# Minibinder edits against a Streptomyces glyoxalase-family protein

A tryptophan on a β-strand was the most distinctive residue of this site on a Streptomyces glyoxalase/bleomycin resistance protein/dioxygenase. Around it lay phenylalanines, histidines and charged side chains, spread over strands and loops. All structures and binding effects described here were computed, not measured.

Target sequence: MARMETNRADDIGGGCGADEEVIPVLRVADAAVAVAWYARLGFVQQWEHRFEPGLPVFTEVARGRVRLFLSEHMGDARPDTLVHLRVTDLDAVAAEFGAEPEEQPWGRETELRDPDGNRLRVGSVDG

Starting 65-residue minibinder: QRRLTPEQNRIVLAVYRDYFERLAREQGFTDEEIERAARAYAERPGPATAEELRAWFAEFKRRNQ

The two are predicted to dock like this:
């Protein structure tokens, strides 16, 4: 049975490349506050962990296939992290935050800051 | 409320390593025993609370005497 070969990226990696991901870890002071903020950006909390009351919380939020970890641990992530986020609904995101996307040579974008100073440069998947 | 998946256990171990080790040392684990316990914790769905983790350590030590 002959294999079909093409130059497309999905043929080269098969399913392996599609399963690979990068999950940023963002430092947050209060996971509950951060989760509520990221919910406005369309992220939904997937799980959270703390072995006992009083310990720092670690949590995951996701928007579709985009996953972020939010960590209260001081030694985990550094504060003031920058990530680019490409979304299908840039205008809706911008409206939620009262922002106007700026025209750049590389496309439209708006920069948001979460409650802890992490920066999200939000652009469109379409450029 | 729910037990952690193996993937979540590995993330939790990486993030809470200092807490994990301190709790093990309180129960008499040596550094070598801690490393073995950490590997075992990473491989299976496991404890999500401090009370569950303490019980898990006690059982681990019993099984590995």
């Amino acid at each position: 049975m002959a294999r079909m070969e093409t130059n497309r990226a999905d043929d080269i990696g098969g399913g392996c490349g599609a399963d690979e991901e990068v999950i940023p870890v963002l430092r947050v002071a209060d996971a509950a506050v951060a989760v509520a903020w990221y919910a406005r950006l369309g992220f939904v909390q997937q799980w959270e962990h703390r072995f006992e009351p009083g310990l720092p919380v670690f949590t995951e939020v996701a928007r579709g296939r985009v996953r972020l970890f939010l960590s209260e641990h001081m030694g985990d992530a550094r504060p003031d992290t920058l990530v680019h986020l490409r979304v299908t609904d840039l205008d809706a995101v911008a409206a939620e935050f009262g922002a106007e996307p700026e025209e750049q040579p590389w496309g439209r974008e708006t920069e948001l800051r979460d409650p802890d100073g992490n920066r999200l440069r939000v652009g469109s998947v379409d450029g | 409320q729910r037990r952690l998946t193996p993937e979540q256990n590995r993330i939790v171990l990486a993030v809470y390593r200092d807490y994990f080790e301190r709790l093990a040392r309180e129960q008499g684990f040596t550094d070598e025993e801690i490393e073995r316990a950490a590997r075992a914790y990473a491989e299976r769905p496991g404890p999500a609370t401090a009370e569950e983790l303490r019980a898990w350590f006690a059982e681990f030590k019993r099984r590995n005497q």

The binder's first helix supplied most of the starting contacts, with others from its N-terminal loop and third helix. Each mutant was made from the incumbent, the best design so far, and compared with it. Edits always refer to the binder.

## 1. V15S

V15, in the first helix, lay against the target's F58 and H73. Due to V15S, the predicted interaction was reinforced, and the edit was carried forward. The serine stayed against H73, gained a backbone hydrogen bond with it and hydrogen-bonded to the target's D76. A small hydroxyl probably suited this polar edge better than valine's methyl groups.

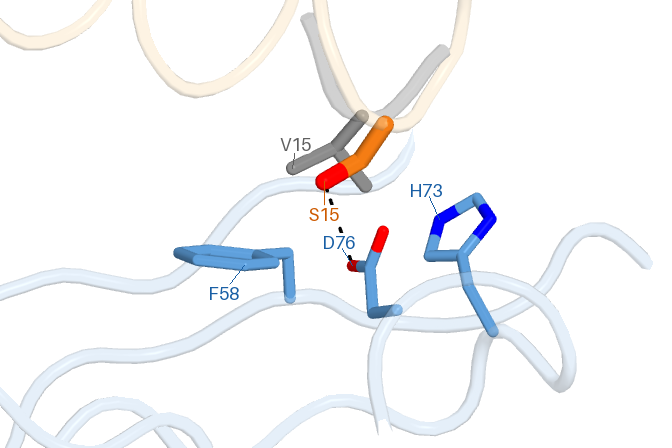
V15S with target F58, H73 and D76, showing the old side chain in gray, the new one in orange and the target's residues in blue. These views use one predicted model apiece and draw its polar contacts as dashes; the text counts only contacts that most of the models share.

## 2. I11L

I11, in the first helix, nestled among the target's W47, F58 and F69. On a quick pass, I11L seemed to hurt predicted binding. Leucine reached the same rings, but the binder's Y16 lost hydrogen bonds to the target's H49 backbone and H73. Moving the side chain's branch point may have reseated the helix.

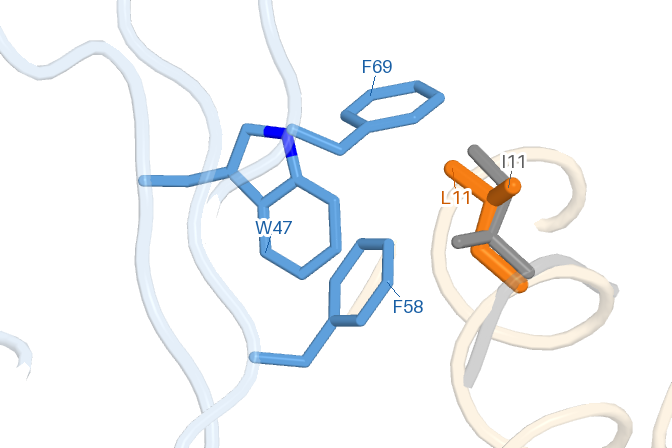
I11L with target W47, F58 and F69.

## 3. Y16F

Y16, in the first helix, touched the target's H49, F51, L55 and H73, and hydrogen-bonded to H73 and the backbone of H49 and P56. The Y16F mutant looked like a worse binder than the incumbent in the prediction. Phenylalanine found nonpolar contacts but made none of those bonds, and the binder's Y19 let go of the target's E52. The hydroxyl apparently held the ring in place.

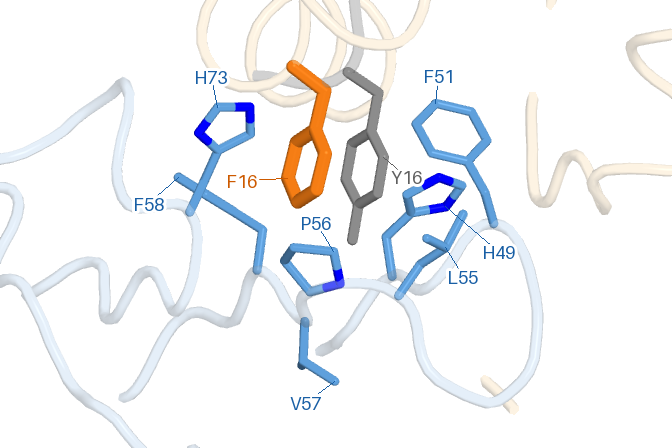
Y16F with target residues including H49, F51, P56, F58 and H73.

## 4. A50K

A50, in the third helix, made a backbone-to-backbone hydrogen bond with the target's F51 and touched its E52. The predicted binding verdict for A50K was steady, so the incumbent stayed. Lysine kept those contacts and added a salt bridge to E52, which may have barely repaid the cost of ordering and desolvating a long side chain.

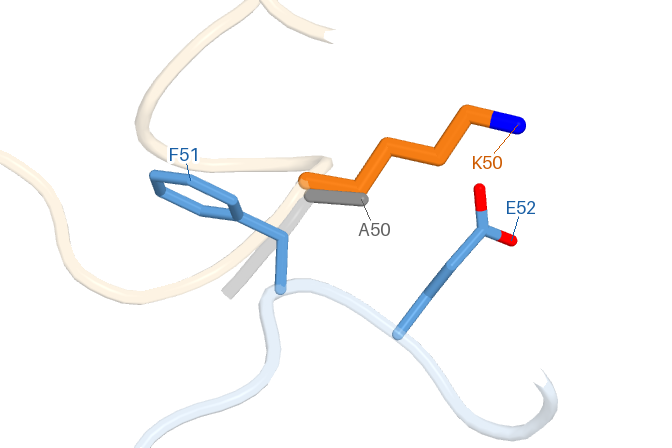
A50K with target F51 and E52.

## 5. Q8L and S15R

In the first helix, Q8 rested on the target's W47, while S15 engaged its H73 and D76. For this double mutant, modelled binding deteriorated. Leucine still touched W47 and arginine formed a salt bridge with D76, but the binder's I11 and V12 left W47, and its E7 lost a salt bridge to the target's R67. Either edit could have shifted the helix.

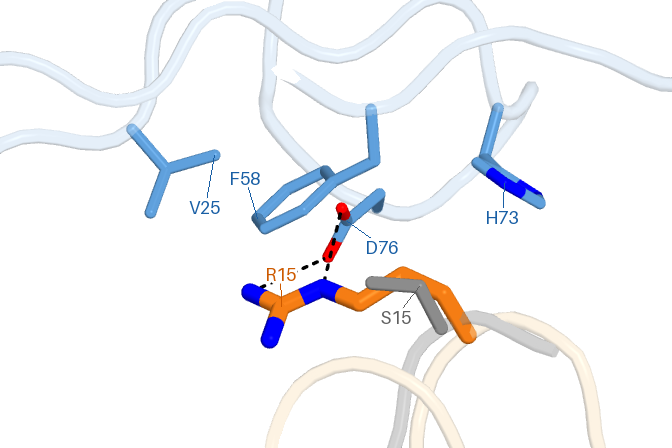
S15R with target V25, F58, H73 and D76.

## 6. Q1R and I11M

Q1, at the N-terminus, had no lasting target contact, whereas I11 sat among the target's W47, F58 and F69. Placed in the incumbent, Q1R and I11M shifted predicted binding very unfavorably. Arginine found no partner. Methionine met the same rings, but the binder's Y16 lost the same bonds as with I11L. That echo suggested a shape problem at position 11, though the edits were not separated.

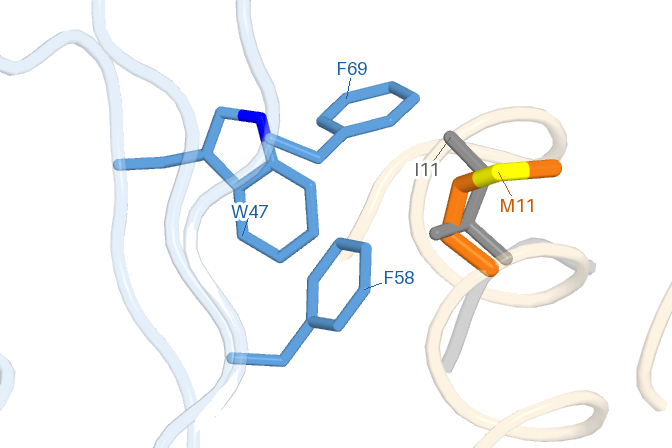
I11M with target W47, F58 and F69.

## 7. L4F

L4, in the N-terminal loop, leaned on the target's H49. Due to L4F, the computed interaction was undermined. Phenylalanine also touched H49 and nothing else changed, so the contacts did not explain the decline.

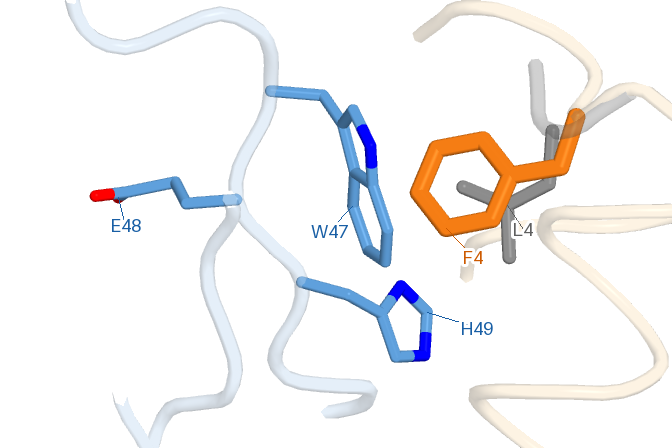
L4F with target W47, E48 and H49.

## 8. Y16I

Y16 bridged the target's H49, P56 and H73 through hydrogen bonds. A quick pass on Y16I showed great harm to predicted binding. Isoleucine reached only the target's H49 and F51, and the binder's S15 and Y19 lost hydrogen bonds too. Removing the ring along with the hydroxyl probably left the position underfilled and its neighbours unsupported.

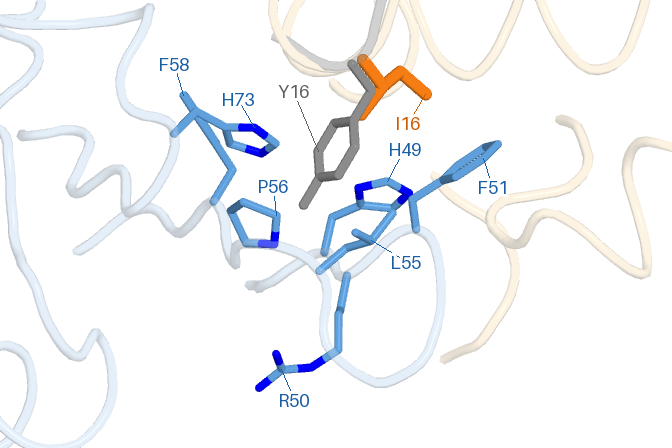
Y16I with target residues including H49, F51, L55, P56 and H73.

## 9. I11W and A48Y

I11 contacted the target's W47, F58 and F69, while A48, in the loop before the third helix, grazed its H49, R50 and F51. In the model, this mutant looked like a far worse binder than the incumbent. It could not be placed reliably, so no new contacts could be read. Tryptophan may have overfilled the aromatic cluster, but the tyrosine could also have contributed.

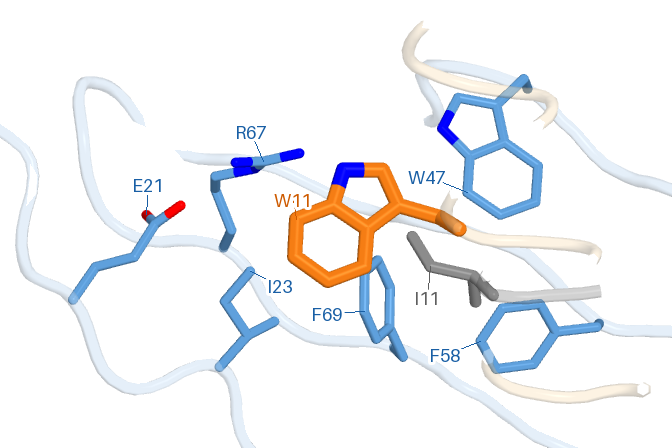
I11W with target residues including W47, F58, R67 and F69.

## 10. P47G and A50R

The binder's loop residue P47 only brushed the target's F51, with which A50 shared a backbone hydrogen bond. The verdict for P47G with A50R was that predicted binding worsened sharply. Glycine skimmed the target's H49, and arginine touched its E52 but lost the backbone bond. First-helix contacts with the target's W47, R67 and H73 also thinned. Since lysine had been tolerated at position 50, a loosened loop was a plausible but unproven cause.

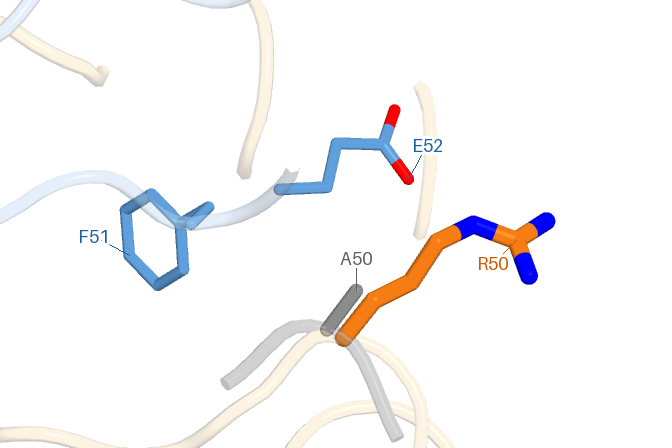
A50R with target F51 and E52.

## 11. Q8N and T49Y

Q8 lay against the target's W47, and the binder's loop residue T49 made glancing contact with the target's F51. For this mutant, expected binding deteriorated greatly. Asparagine hydrogen-bonded to W47 and tyrosine reached the target's H49, but the binder's S15 and Y16 lost packing against the target's H73 and L55, respectively. The new contacts may have come at the expense of the central fit, with neither edit clearly responsible.

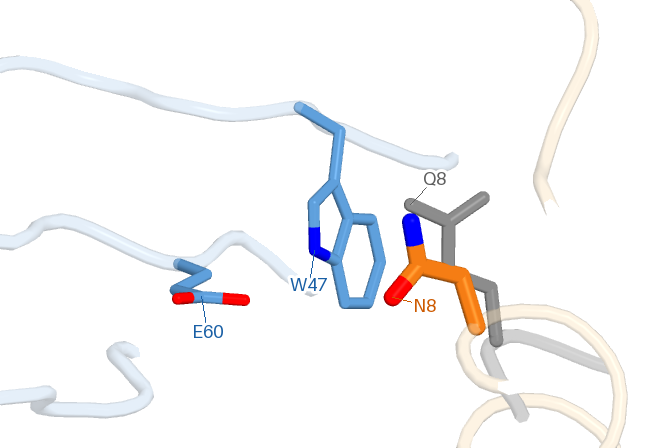
Q8N with target W47 and E60.

## 12. A48R

The binder's A48 sat at the fringe of the target's H49, R50 and F51. Placed in the incumbent, A48R shifted predicted binding favorably and was kept alongside V15S. Arginine hydrogen-bonded to the backbone of the target's E48. Its length probably let it reach a strand carbonyl without disturbing the existing interface.

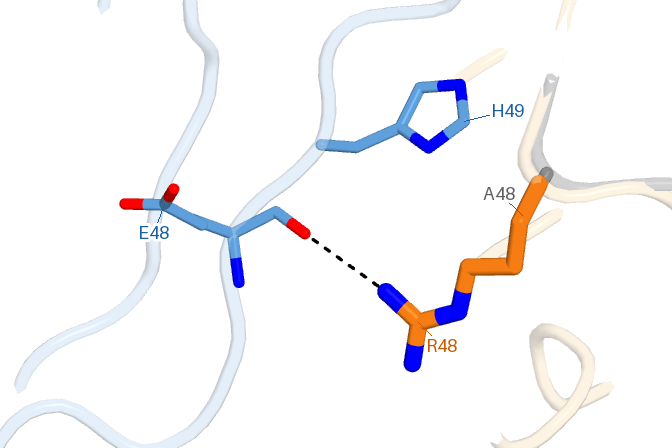
A48R with target E48 and H49.

## 13. R48E and L53N

The binder's R48 bonded to the target's E48 backbone, and L53, in the third helix, lay against the target's F51. Due to R48E and L53N, the modelled interaction was undermined. The new glutamate held no target contact, and asparagine still touched F51. The binder's E7 and I11 also parted from the target's R67 and W47, respectively. Losing a hydrogen-bond donor and putting an amide against an aromatic ring could each have mattered.

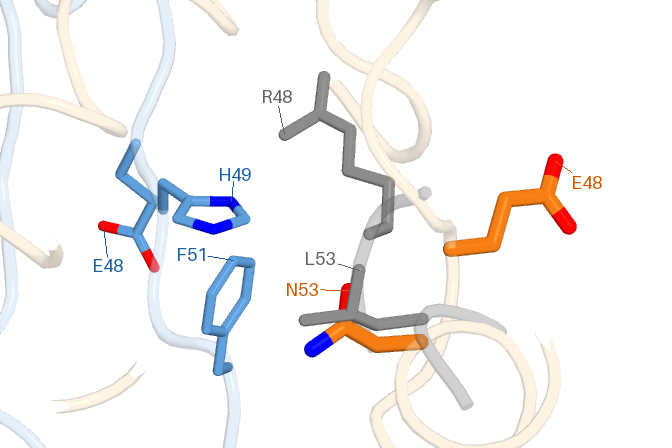
R48E and L53N with target E48, H49 and F51.

## 14. L4Q and L53F

L4 touched the target's H49, and L53 its F51. On a quick pass, L4Q with L53F seemed to hurt predicted binding badly. Glutamine hydrogen-bonded to H49, and phenylalanine contacted both H49 and F51. The binder's Y16 moved from the target's L55 toward P56 and F58, losing its bond to H73. Crowding may have displaced the tyrosine, though neither edit was tested alone.

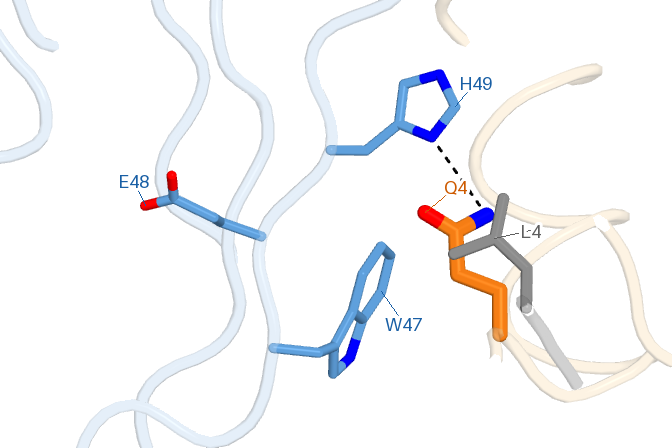
L4Q with target W47, E48 and H49.

## 15. N64H

N64, at the end of the third helix, had no regular contact with the target. The N64H mutant looked like neither a better nor a worse predicted binder than the incumbent, and was not kept. Histidine also stayed clear of the target, which likely explained the indifference.

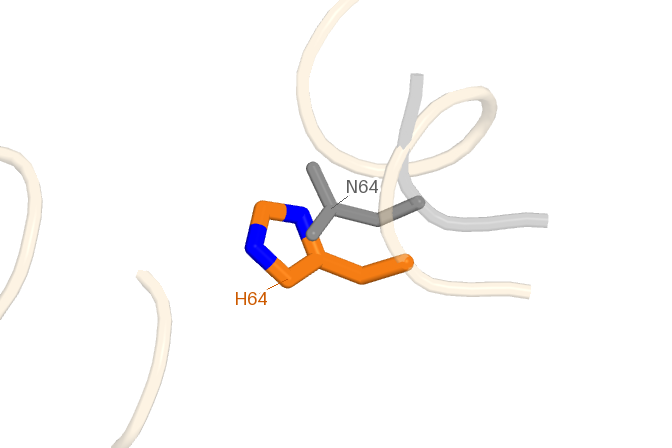
N64H, with no target residue close enough to draw.

## 16. L4F

L4, against the target's H49, was changed to phenylalanine again, now with R48 in the binder. The verdict was that computed binding worsened. The ring touched H49, and the binder's Y16 added contact with the target's R50. The contacts again offered no explanation, but the repeat supported a preference for leucine.

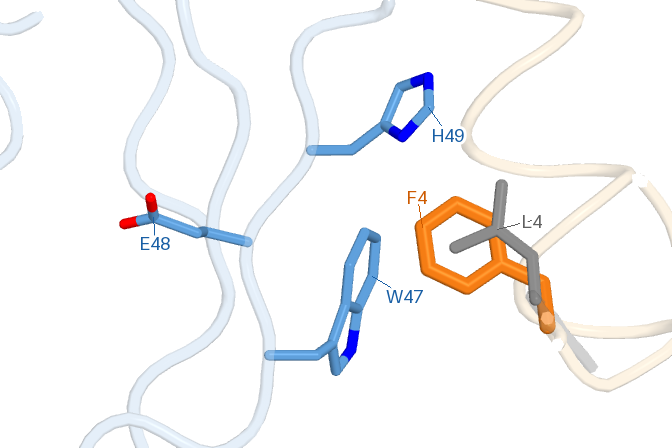
L4F with target W47, E48 and H49.

## 17. Y16F

Y16, still bonded to the target's H49, P56 and H73, had its hydroxyl removed in the incumbent carrying R48. For this Y16F mutant, predicted binding deteriorated severely. The model found no dependable placement for the binder. The arginine apparently could not compensate for the tyrosine's hydrogen bonds.

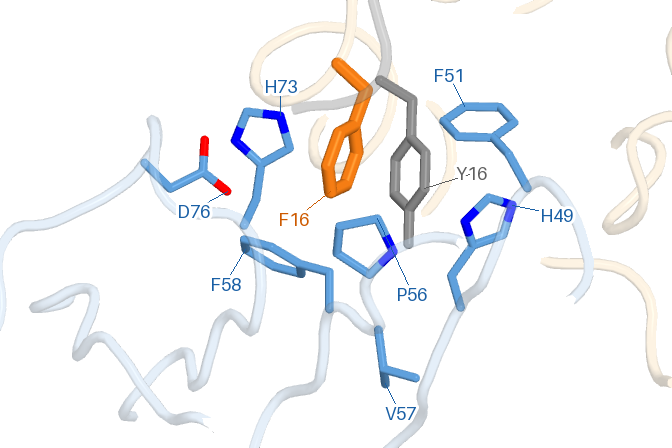
Y16F with target residues including H49, F51, P56, F58 and H73.

## 18. A42G and R63E

Neither A42, in the second helix, nor R63, in the third, made sustained target contact. Placed in the incumbent, A42G and R63E shifted predicted binding favorably, and both were carried forward. The new residues also stayed off the target, while the binder's R48 gained a hydrogen bond to the target's H49 and its V12 left the target's F51. The benefit was presumably indirect and could not be assigned to either edit.

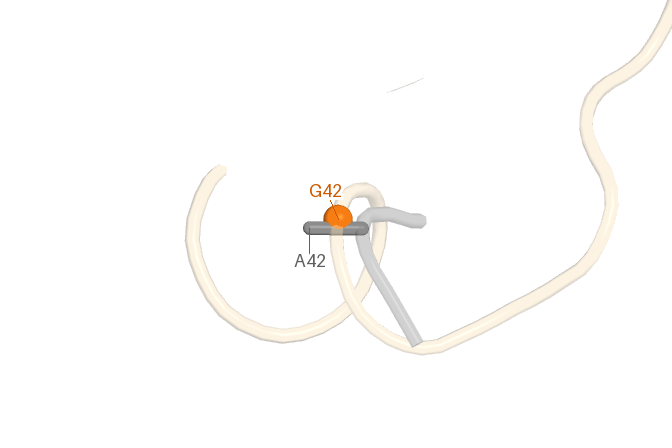
A42G, with no target residue close enough to draw.

## 19. Y41F

Y41, in the second helix, only just reached the target's F51. With Y41F, the predicted interaction was undisturbed, and the incumbent stayed. Phenylalanine made the same marginal contact, suggesting that this hydroxyl, unlike that of the binder's Y16, did little for the interface.

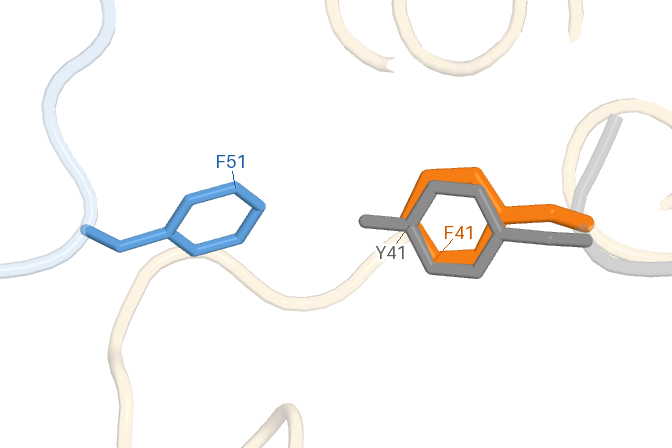
Y41F with target F51.

## What the target wants from a binder

The best design was mutant 18, carrying V15S, A42G, A48R and R63E. It was predicted to bind far better than the starting design, with a confidently modelled interface.

Final sequence: QRRLTPEQNRIVLASYRDYFERLAREQGFTDEEIERAARAYGERPGPRTAEELRAWFAEFKRENQ

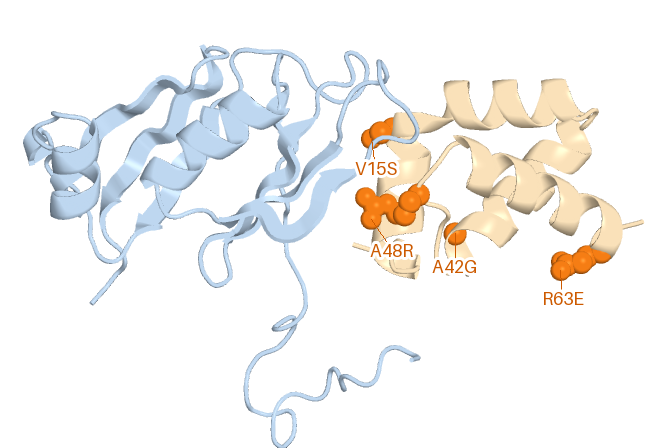
The final complex, with the target in pale blue, the binder in pale orange and side chains that differ from the start as orange spheres.

The predictions favored a first helix anchored by isoleucine at position 11, among the target's W47, F58 and F69, and by tyrosine at 16, bonded to the target's H73 and the backbone of H49 and P56. They preferred a small hydroxyl at binder position 15, facing the target's H73 and D76, and arginine at 48, reaching the target's E48 backbone and H49. Leucine outperformed phenylalanine at binder position 4.

Supporting contacts came from the binder's Q8 and V12 on the target's W47, E7 on R67, Y19 on F51, E52 and L55, and L53 on F51. Alanine or lysine at binder position 50 preserved the backbone bond to the target's F51.

The predictions argued against reshaping the side chain at binder position 11 or removing the hydroxyl or ring at 16. Extra salt bridges and larger aromatics did not reliably help, and designs that gained contacts while loosening these anchors tended to fare worse.